Client: I have a nanobody against a DUF2007 domain-containing protein from Rikenellaceae.

The target: MKVVQKFDNAISANICKGVLEENGVPAFVLGENLVWSTGAVNTDLVSIEVVVDDSLYDEAMRILGSEPSGQEIRQN

The starting binder: QVQLQESGGGLVQAGGSLRLSCAVSGITSSAFFSYWYRQAPGKQRELVAIIIRGVPPYYADSAKGRFTISRDNTKNTVYLQMDNLKPEDTAVYYCNAAWRGDQYWGQGTQVTVSS

This is the structural model for those sequences.
């Protein structure tokens, strides 16, 4: 498993997971339980990570960190 | 290097409006997570709104119906439009970006709402 993005809140992390899964990449949110107990954004003590299988890392990074391929009709 | 710079804060009377801006430099793509936090004196930091490409924006309950997050991809700038401001909205507002595995923070802009 490789980390594709770190967050300091569970909401953004789960949205990120949803984006990856909608694009066919299974993803998992790690560390969410530690943030749950505070109900607020934490800083250095809690890091919430979105992870994917190592073989899907490059595809996940393309989905999250780059412009779309430009062939998708719904972006026009 | 990635930098975020907030602007648009200030003093406003209750019921008024402000538009906060977060200028993002050093990111060569519009495909980043961005969000606004706020922190009032003596309180924990609170998530306000989230925007990402291709997903409807998220709003905290305290912001729904009054605040709108938006993005200008040509300027790589994220906005928070704040309408019908209340004294309890008084806080330092922070912009964040999450991109390529890392997180980036602005320095914050003060919003003060007087009654």
């Amino acid at each position: 498993m490789k980390v594709v993005q770190k967050f300091d809140n569970a909401i953004s992390a789960n949205i990120c997971k949803g984006v990856l899964e909608e694009n066919g990449v299974p993803a998992f949110v790690l560390g969410e339980n530690l943030v749950w107990s505070t109900g607020a954004v934490n800083t250095d003590l809690v890091s919430i990570e979105v992870v994917v299988d190592d073989s899907l890392y490059d595809e996940a990074m393309r989905i999250l960190g780059s412009e779309p391929s430009g062939q998708e009709i719904r972006q026009n | 290097q990635v930098q975020l710079q907030e602007s648009g804060g200030g003093l406003v009377q209750a019921g008024g409006s402000l538009r906060l801006s977060c200028a993002v430099s050093g990111i060569t793509s519009s495909a980043f997570f961005s969000y606004w936090y706020r922190q009032a004196p003596g309180k924990q930091r609170e998530l306000v709104a989230i925007i990402i490409r291709g997903v409807p924006p998220y709003y905290a309950d305290s912001a729904k119906g009054r605040f709108t997050i938006s993005r200008d991809n040509t300027k790589n700038t994220v906005y928070l439009q704040m309408d019908n401001l209340k004294p309890e909205d008084t806080a330092v507002y922070y912009c964040n970006a999450a991109w390529r595995g890392d997180q980036y923070w602005g320095q914050g802009t003060q919003v003060t709402v007087s009654s």

Numbering each chain sequentially, how does it sit?

Consultant: The binder's F33, Y35, I50, I52 and Y58 cover the target's helix at I11, S12, I15 and C16, with F33 also reaching F7. CDR3 runs along the target's strand at Q5 and F7, and framework Y37 hydrogen-bonds to target D8 and N9. All structures and outcomes here are computed, not measured.

Client: The first round is Y58Q+A98N+R100K. Y58 rests on target I11, A98 on Q5, and R100 grazes Q5 and M61. How does it compare with the start?

Consultant: Far behind in predicted binding, with no reliable pose. Making two nonpolar contacts polar may hurt, but the changes can't be separated.

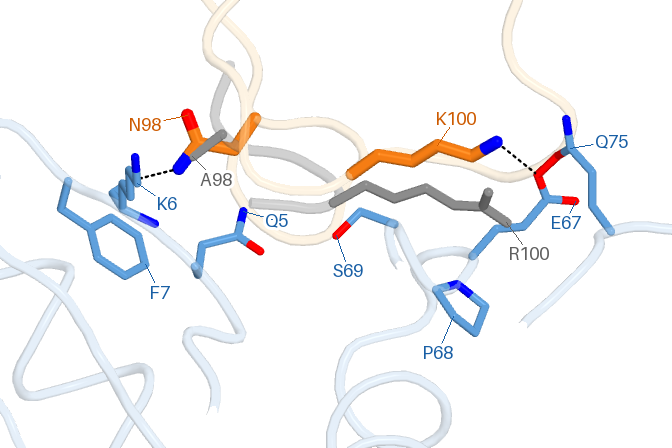
R100K and A98N near target Q5, K6 and F7, with old side chains gray, new ones orange and target residues blue. Only one of the repeated predictions is pictured each time, with dashes for its possible hydrogen bonds; the discussion ignores those that don't recur across predictions.

Client: D102 hydrogen-bonds through its backbone to target Q5. Does D102E at least equal the start?

Consultant: Yes, it is predicted to match it. The bond persists, presumably because it needs only the backbone.

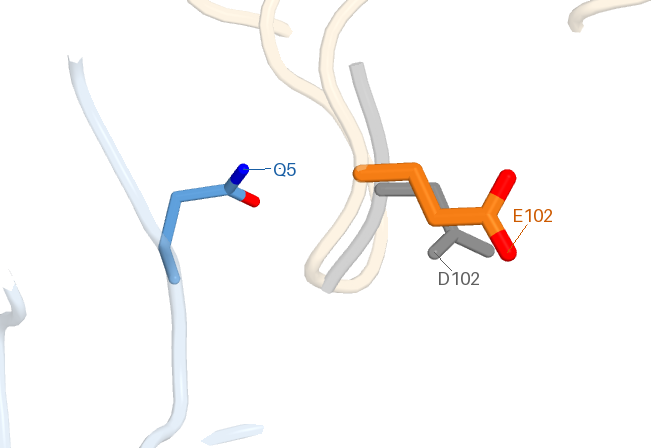
D102E beside target Q5.

Client: S29 brushes target G65, and Y58 lies against I11. What is S29T+Y58F likely to do to binding?

Consultant: Likely nothing. T29 hydrogen-bonds to the target's G65 backbone, binder Q103 to that of D8, and F58 still covers I11. The start remains our template.

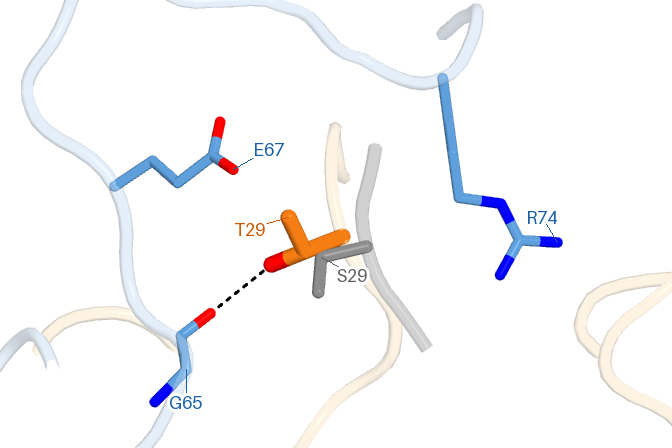
S29T near target G65 and E67, with the old binder laid onto the new pose.

Client: A31 and N96 have no steady contact, while Q103 leans on target F7. Does A31G+N96E+Q103I attach better?

Consultant: Yes, it is predicted to, and it becomes the template. I103 spreads across target K6, F7 and D8, G31 skims L64 to S66, and binder R45 gains a salt bridge to D8. These may outweigh E96 sitting near the like-charged D8 and I52 loosening from target I15, though no change is isolated.

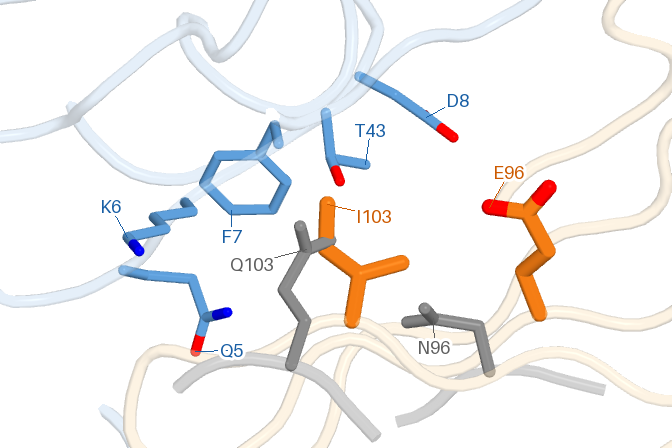
Q103I and N96E near target K6, F7 and D8.

Client: Suppose we introduce Y35M+I50E+R53H. Y35 grazes target F7, N9 and S12, I50 covers I11 and S12, and R53 has no steady partner. What happens?

Consultant: Probably little change in binding. E50 hydrogen-bonds to target S12, perhaps offsetting lost packing on I11, I15 and D8. M35 touches only lightly, and H53 stays free.

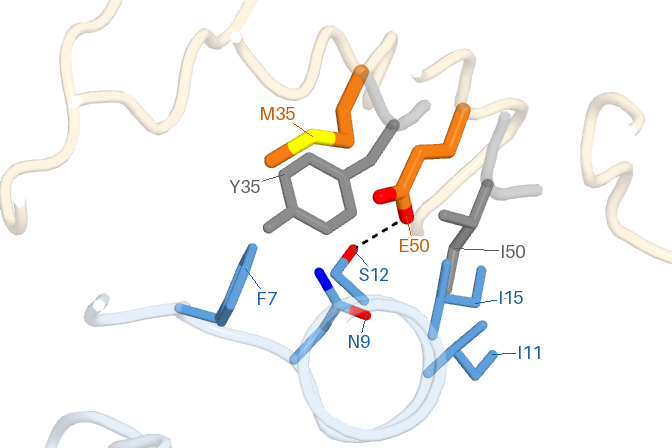
I50E and Y35M near target F7, I11 and S12.

Client: Would Y58F alone, at the contact with target I11, make a poorer binder?

Consultant: No, the prediction is about as good as before. The ring still meets I11, so the hydroxyl seems dispensable.

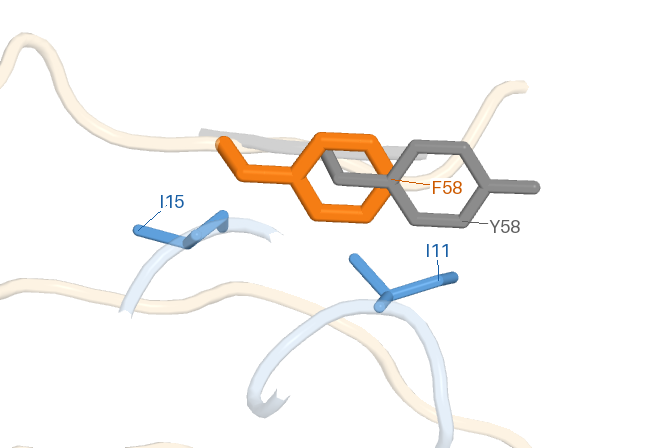
Y58F beside target I11 and I15.

Client: Y35 lightly touches target F7, N9 and S12. How does Y35Q stack up against the template?

Consultant: Roughly level in predicted binding. Q35 hydrogen-bonds to target N9 and S12, and binder F33 reaches S12. The new bonds may merely replace bonds to water.

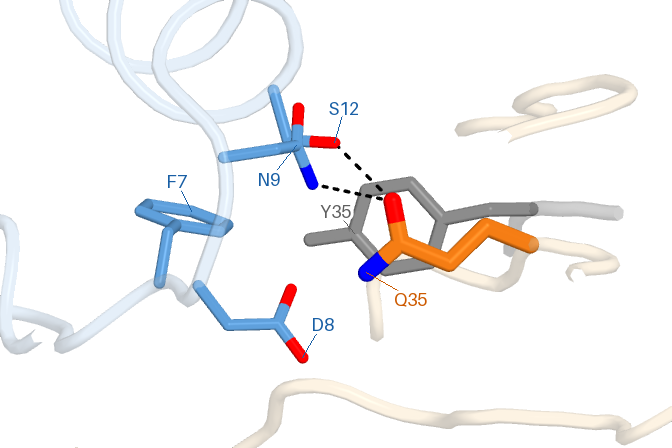
Y35Q near target N9 and S12.

Client: Y58 contacts target I11, R100 lies on S66 and bonds to Q5 through its backbone, and I103 spans K6 to D8. Does Y58S+R100I+I103Y keep up with the template?

Consultant: No, it is predicted to fall far short, without a dependable pose. As in the first round, the ring at 58 is gone and 100 is altered, so either could be responsible, as could Y103.

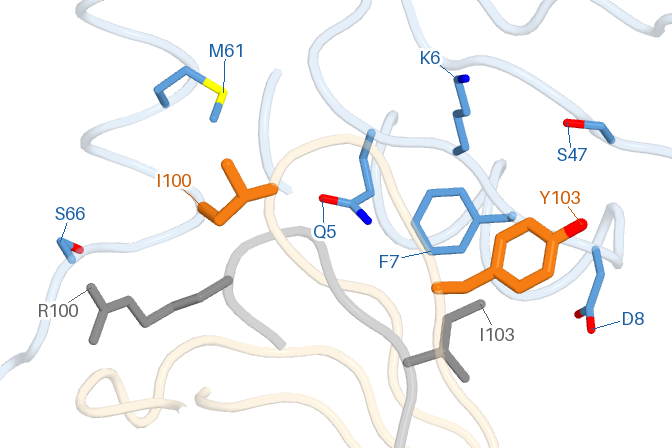
I103Y and R100I near target Q5, F7 and S66.

Client: I52 just reaches target I15, and R100 contacts Q5 and S66. What is I52Y+R100G likely to do?

Consultant: Likely enhance binding, making it the new template. Y52 lies against target V19 and hydrogen-bonds to the L64 backbone, while binder R53 bonds to the I63 backbone. G100 uses its own backbone to bond to target Q5 and S66. Longer reach at 52 and a closer fit at 100 could both contribute.

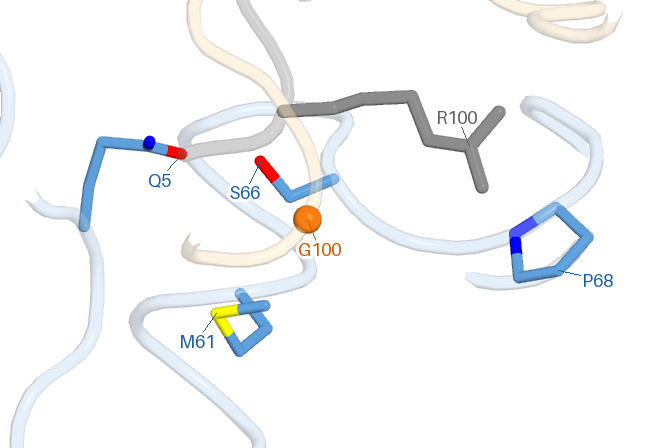
R100G near target Q5, M61 and S66.

Client: W99 hydrogen-bonds to target Q5 and G65 and rests on S66, while G100 bonds to Q5 and S66. Does W99N+G100S attach better?

Consultant: No, it is expected to attach less well. N99 only brushes target Q5, and S100 bonds to the K6 backbone instead. Binder S29 loses target G65, and Y37 loses contacts with D8. The large ring may have braced this edge, though the serine could also be responsible.

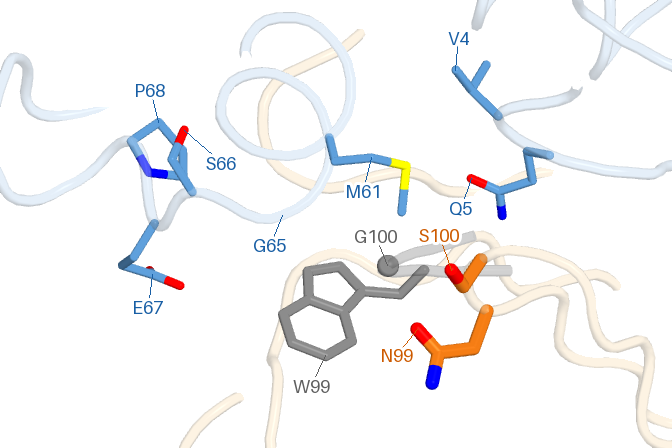
G100S and W99N near target Q5, G65 and S66.

Client: S29 bonds to the target's G65 backbone, I50 covers I11, S12 and I15, and D102's backbone bonds to Q5. What would S29R+I50V+D102E do?

Consultant: Probably very little to binding. R29 forms a salt bridge with target E67, V50 keeps only I15, and E102 retains the backbone bond. Gains and losses may cancel.

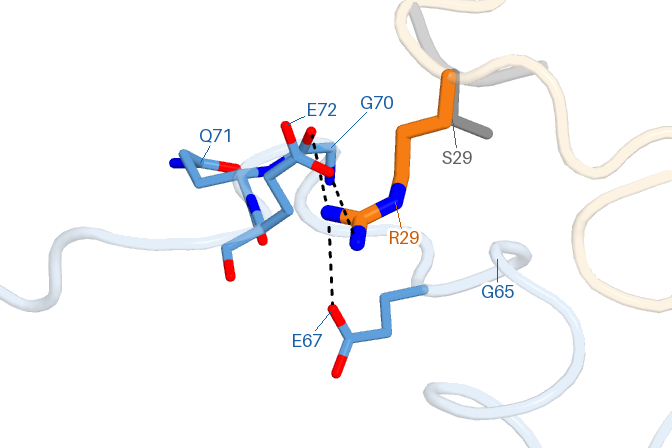
S29R near target G65 and E67.

Client: E96 sits close to target D8, both negative. Would E96R make a poorer binder?

Consultant: No, it is predicted to be about as good. R96 forms a salt bridge with D8, and binder W99 reaches target E67. Charge at 96 apparently matters little, perhaps because water screens it.

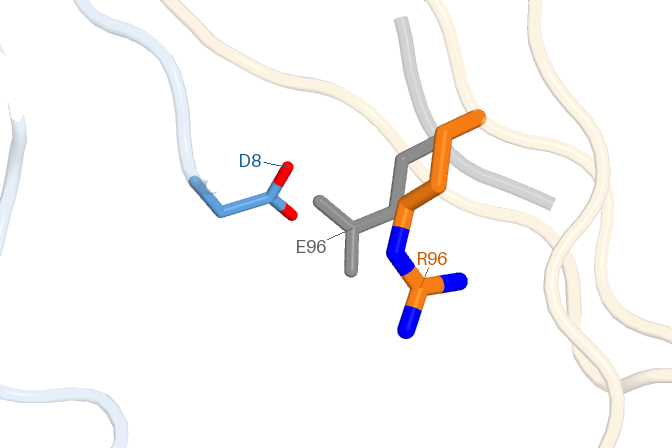
E96R beside target D8.

Client: In this template, Y35 hydrogen-bonds to target D8. How does Y35V compare?

Consultant: Ahead in predicted binding, so it becomes the template. V35 only skims target N9 and S12, and binder Y37 loses its bond to the D8 backbone. The contacts don't explain the gain. A compact residue may relieve crowding, given that the longer methionine and glutamine brought no benefit on an earlier template.

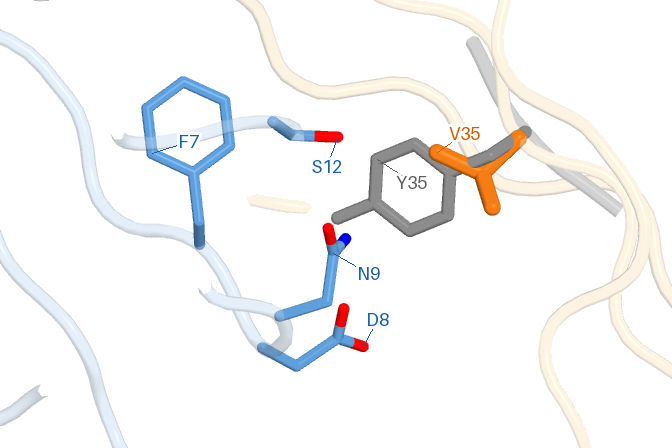
Y35V near target D8, N9 and S12.

Client: F33 nestles against target F7, I15 and C16, and G101's backbone bonds to Q5 and K6. Does F33Y+G101N measure up to the template?

Consultant: No, predicted binding falls far short, and the pose shifts. Y33 moves toward target Q5 and S12 while keeping F7, N101 loses the backbone bonds, and binder Y52 lets go of target L64. Either added group might crowd the interface.

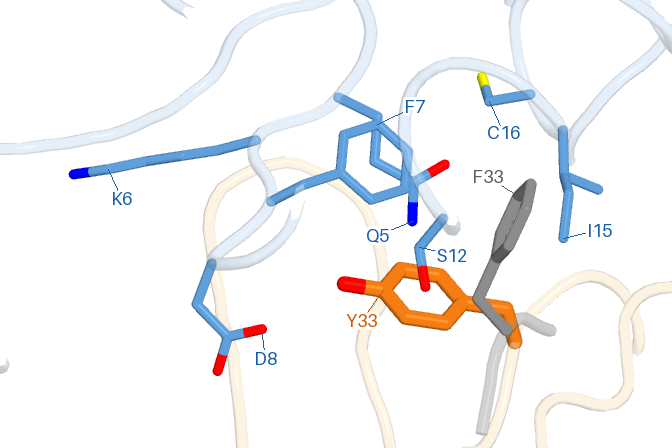
F33Y near target F7, S12, I15 and C16.

Client: What about F33Y+Y52F? F33 has those same partners, and Y52 touches target V19 and bonds to the L64 backbone.

Consultant: That likely diminishes binding greatly. Y33 keeps the contacts, and F52 lies against target V19 and L64 but cannot hydrogen-bond. A hydroxyl may be unwelcome in the nonpolar patch at 33, useful at 52, or both.

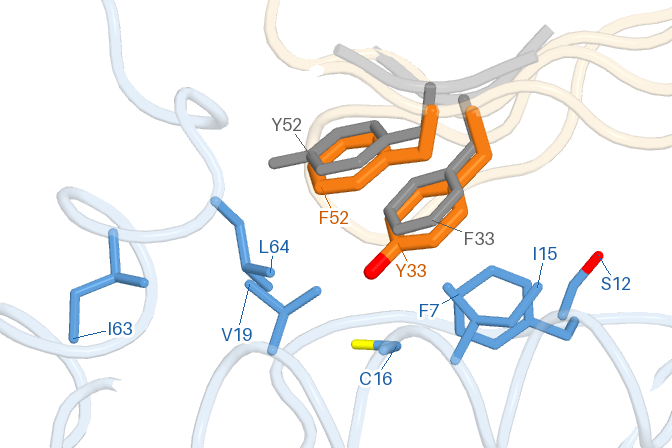
F33Y and Y52F near target F7, C16, V19 and L64.

Client: G31 skims target L64 to S66, F33 meets F7, I15 and C16, and G100 bonds to Q5 and S66. Does G31F+F33K+G100L attach better?

Consultant: No, it is predicted to attach far less well, with no trustworthy pose. Plausibly a charge suits the nonpolar patch poorly, or the bulk replacing the glycines has nowhere to go.

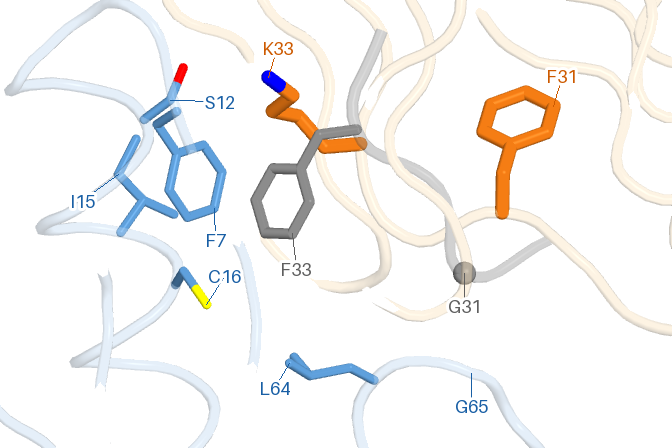
F33K and G31F near target F7, I15, C16 and L64.

Client: Which design comes out best overall?

Consultant: The one carrying A31G+Y35V+I52Y+N96E+R100G+Q103I. It has a confidently modelled interface and is predicted to bind far better than the start.

Its sequence: QVQLQESGGGLVQAGGSLRLSCAVSGITSSGFFSVWYRQAPGKQRELVAIIYRGVPPYYADSAKGRFTISRDNTKNTVYLQMDNLKPEDTAVYYCEAAWGGDIYWGQGTQVTVSS

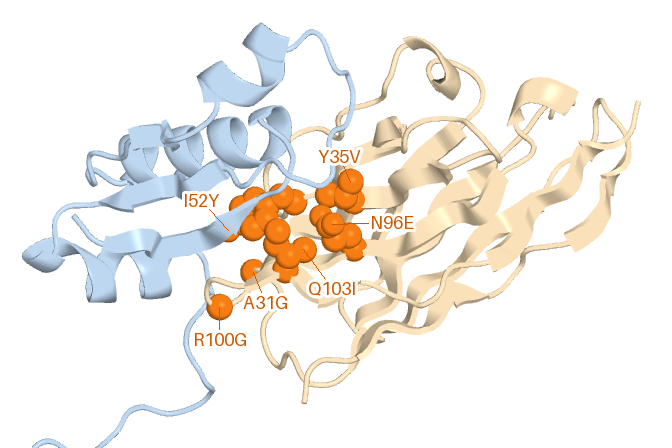
The whole final complex, with the target pale blue, the binder pale orange and side chains that differ from the start as orange spheres.

Client: So what does this target want from a binder?

Consultant: The predictions favor nonpolar cover for its helix and backbone hydrogen bonds to its strand. On the binder, that means phenylalanine at 33 against target F7, I15 and C16, an aromatic ring at 58 over I11, and tyrosine at 52 reaching V19 and the L64 backbone. Y37 bonds to target D8 and N9, and compact valine suits binder position 35.

In CDR3, they favor tryptophan at 99, glycines at 100 and 101 close to target Q5, K6 and S66, and isoleucine at 103 over F7. Binder positions 29, 50, 96 and 102 tolerate substitution, and extra salt bridges there bring no clear predicted gain.

Avoid polar or charged groups at 33, losing the ring at 58 or 99, removing the hydroxyl at 52, and enlarging the glycines at 31, 100 and 101. Each warning rests on combined changes, so the individual blame is an inference.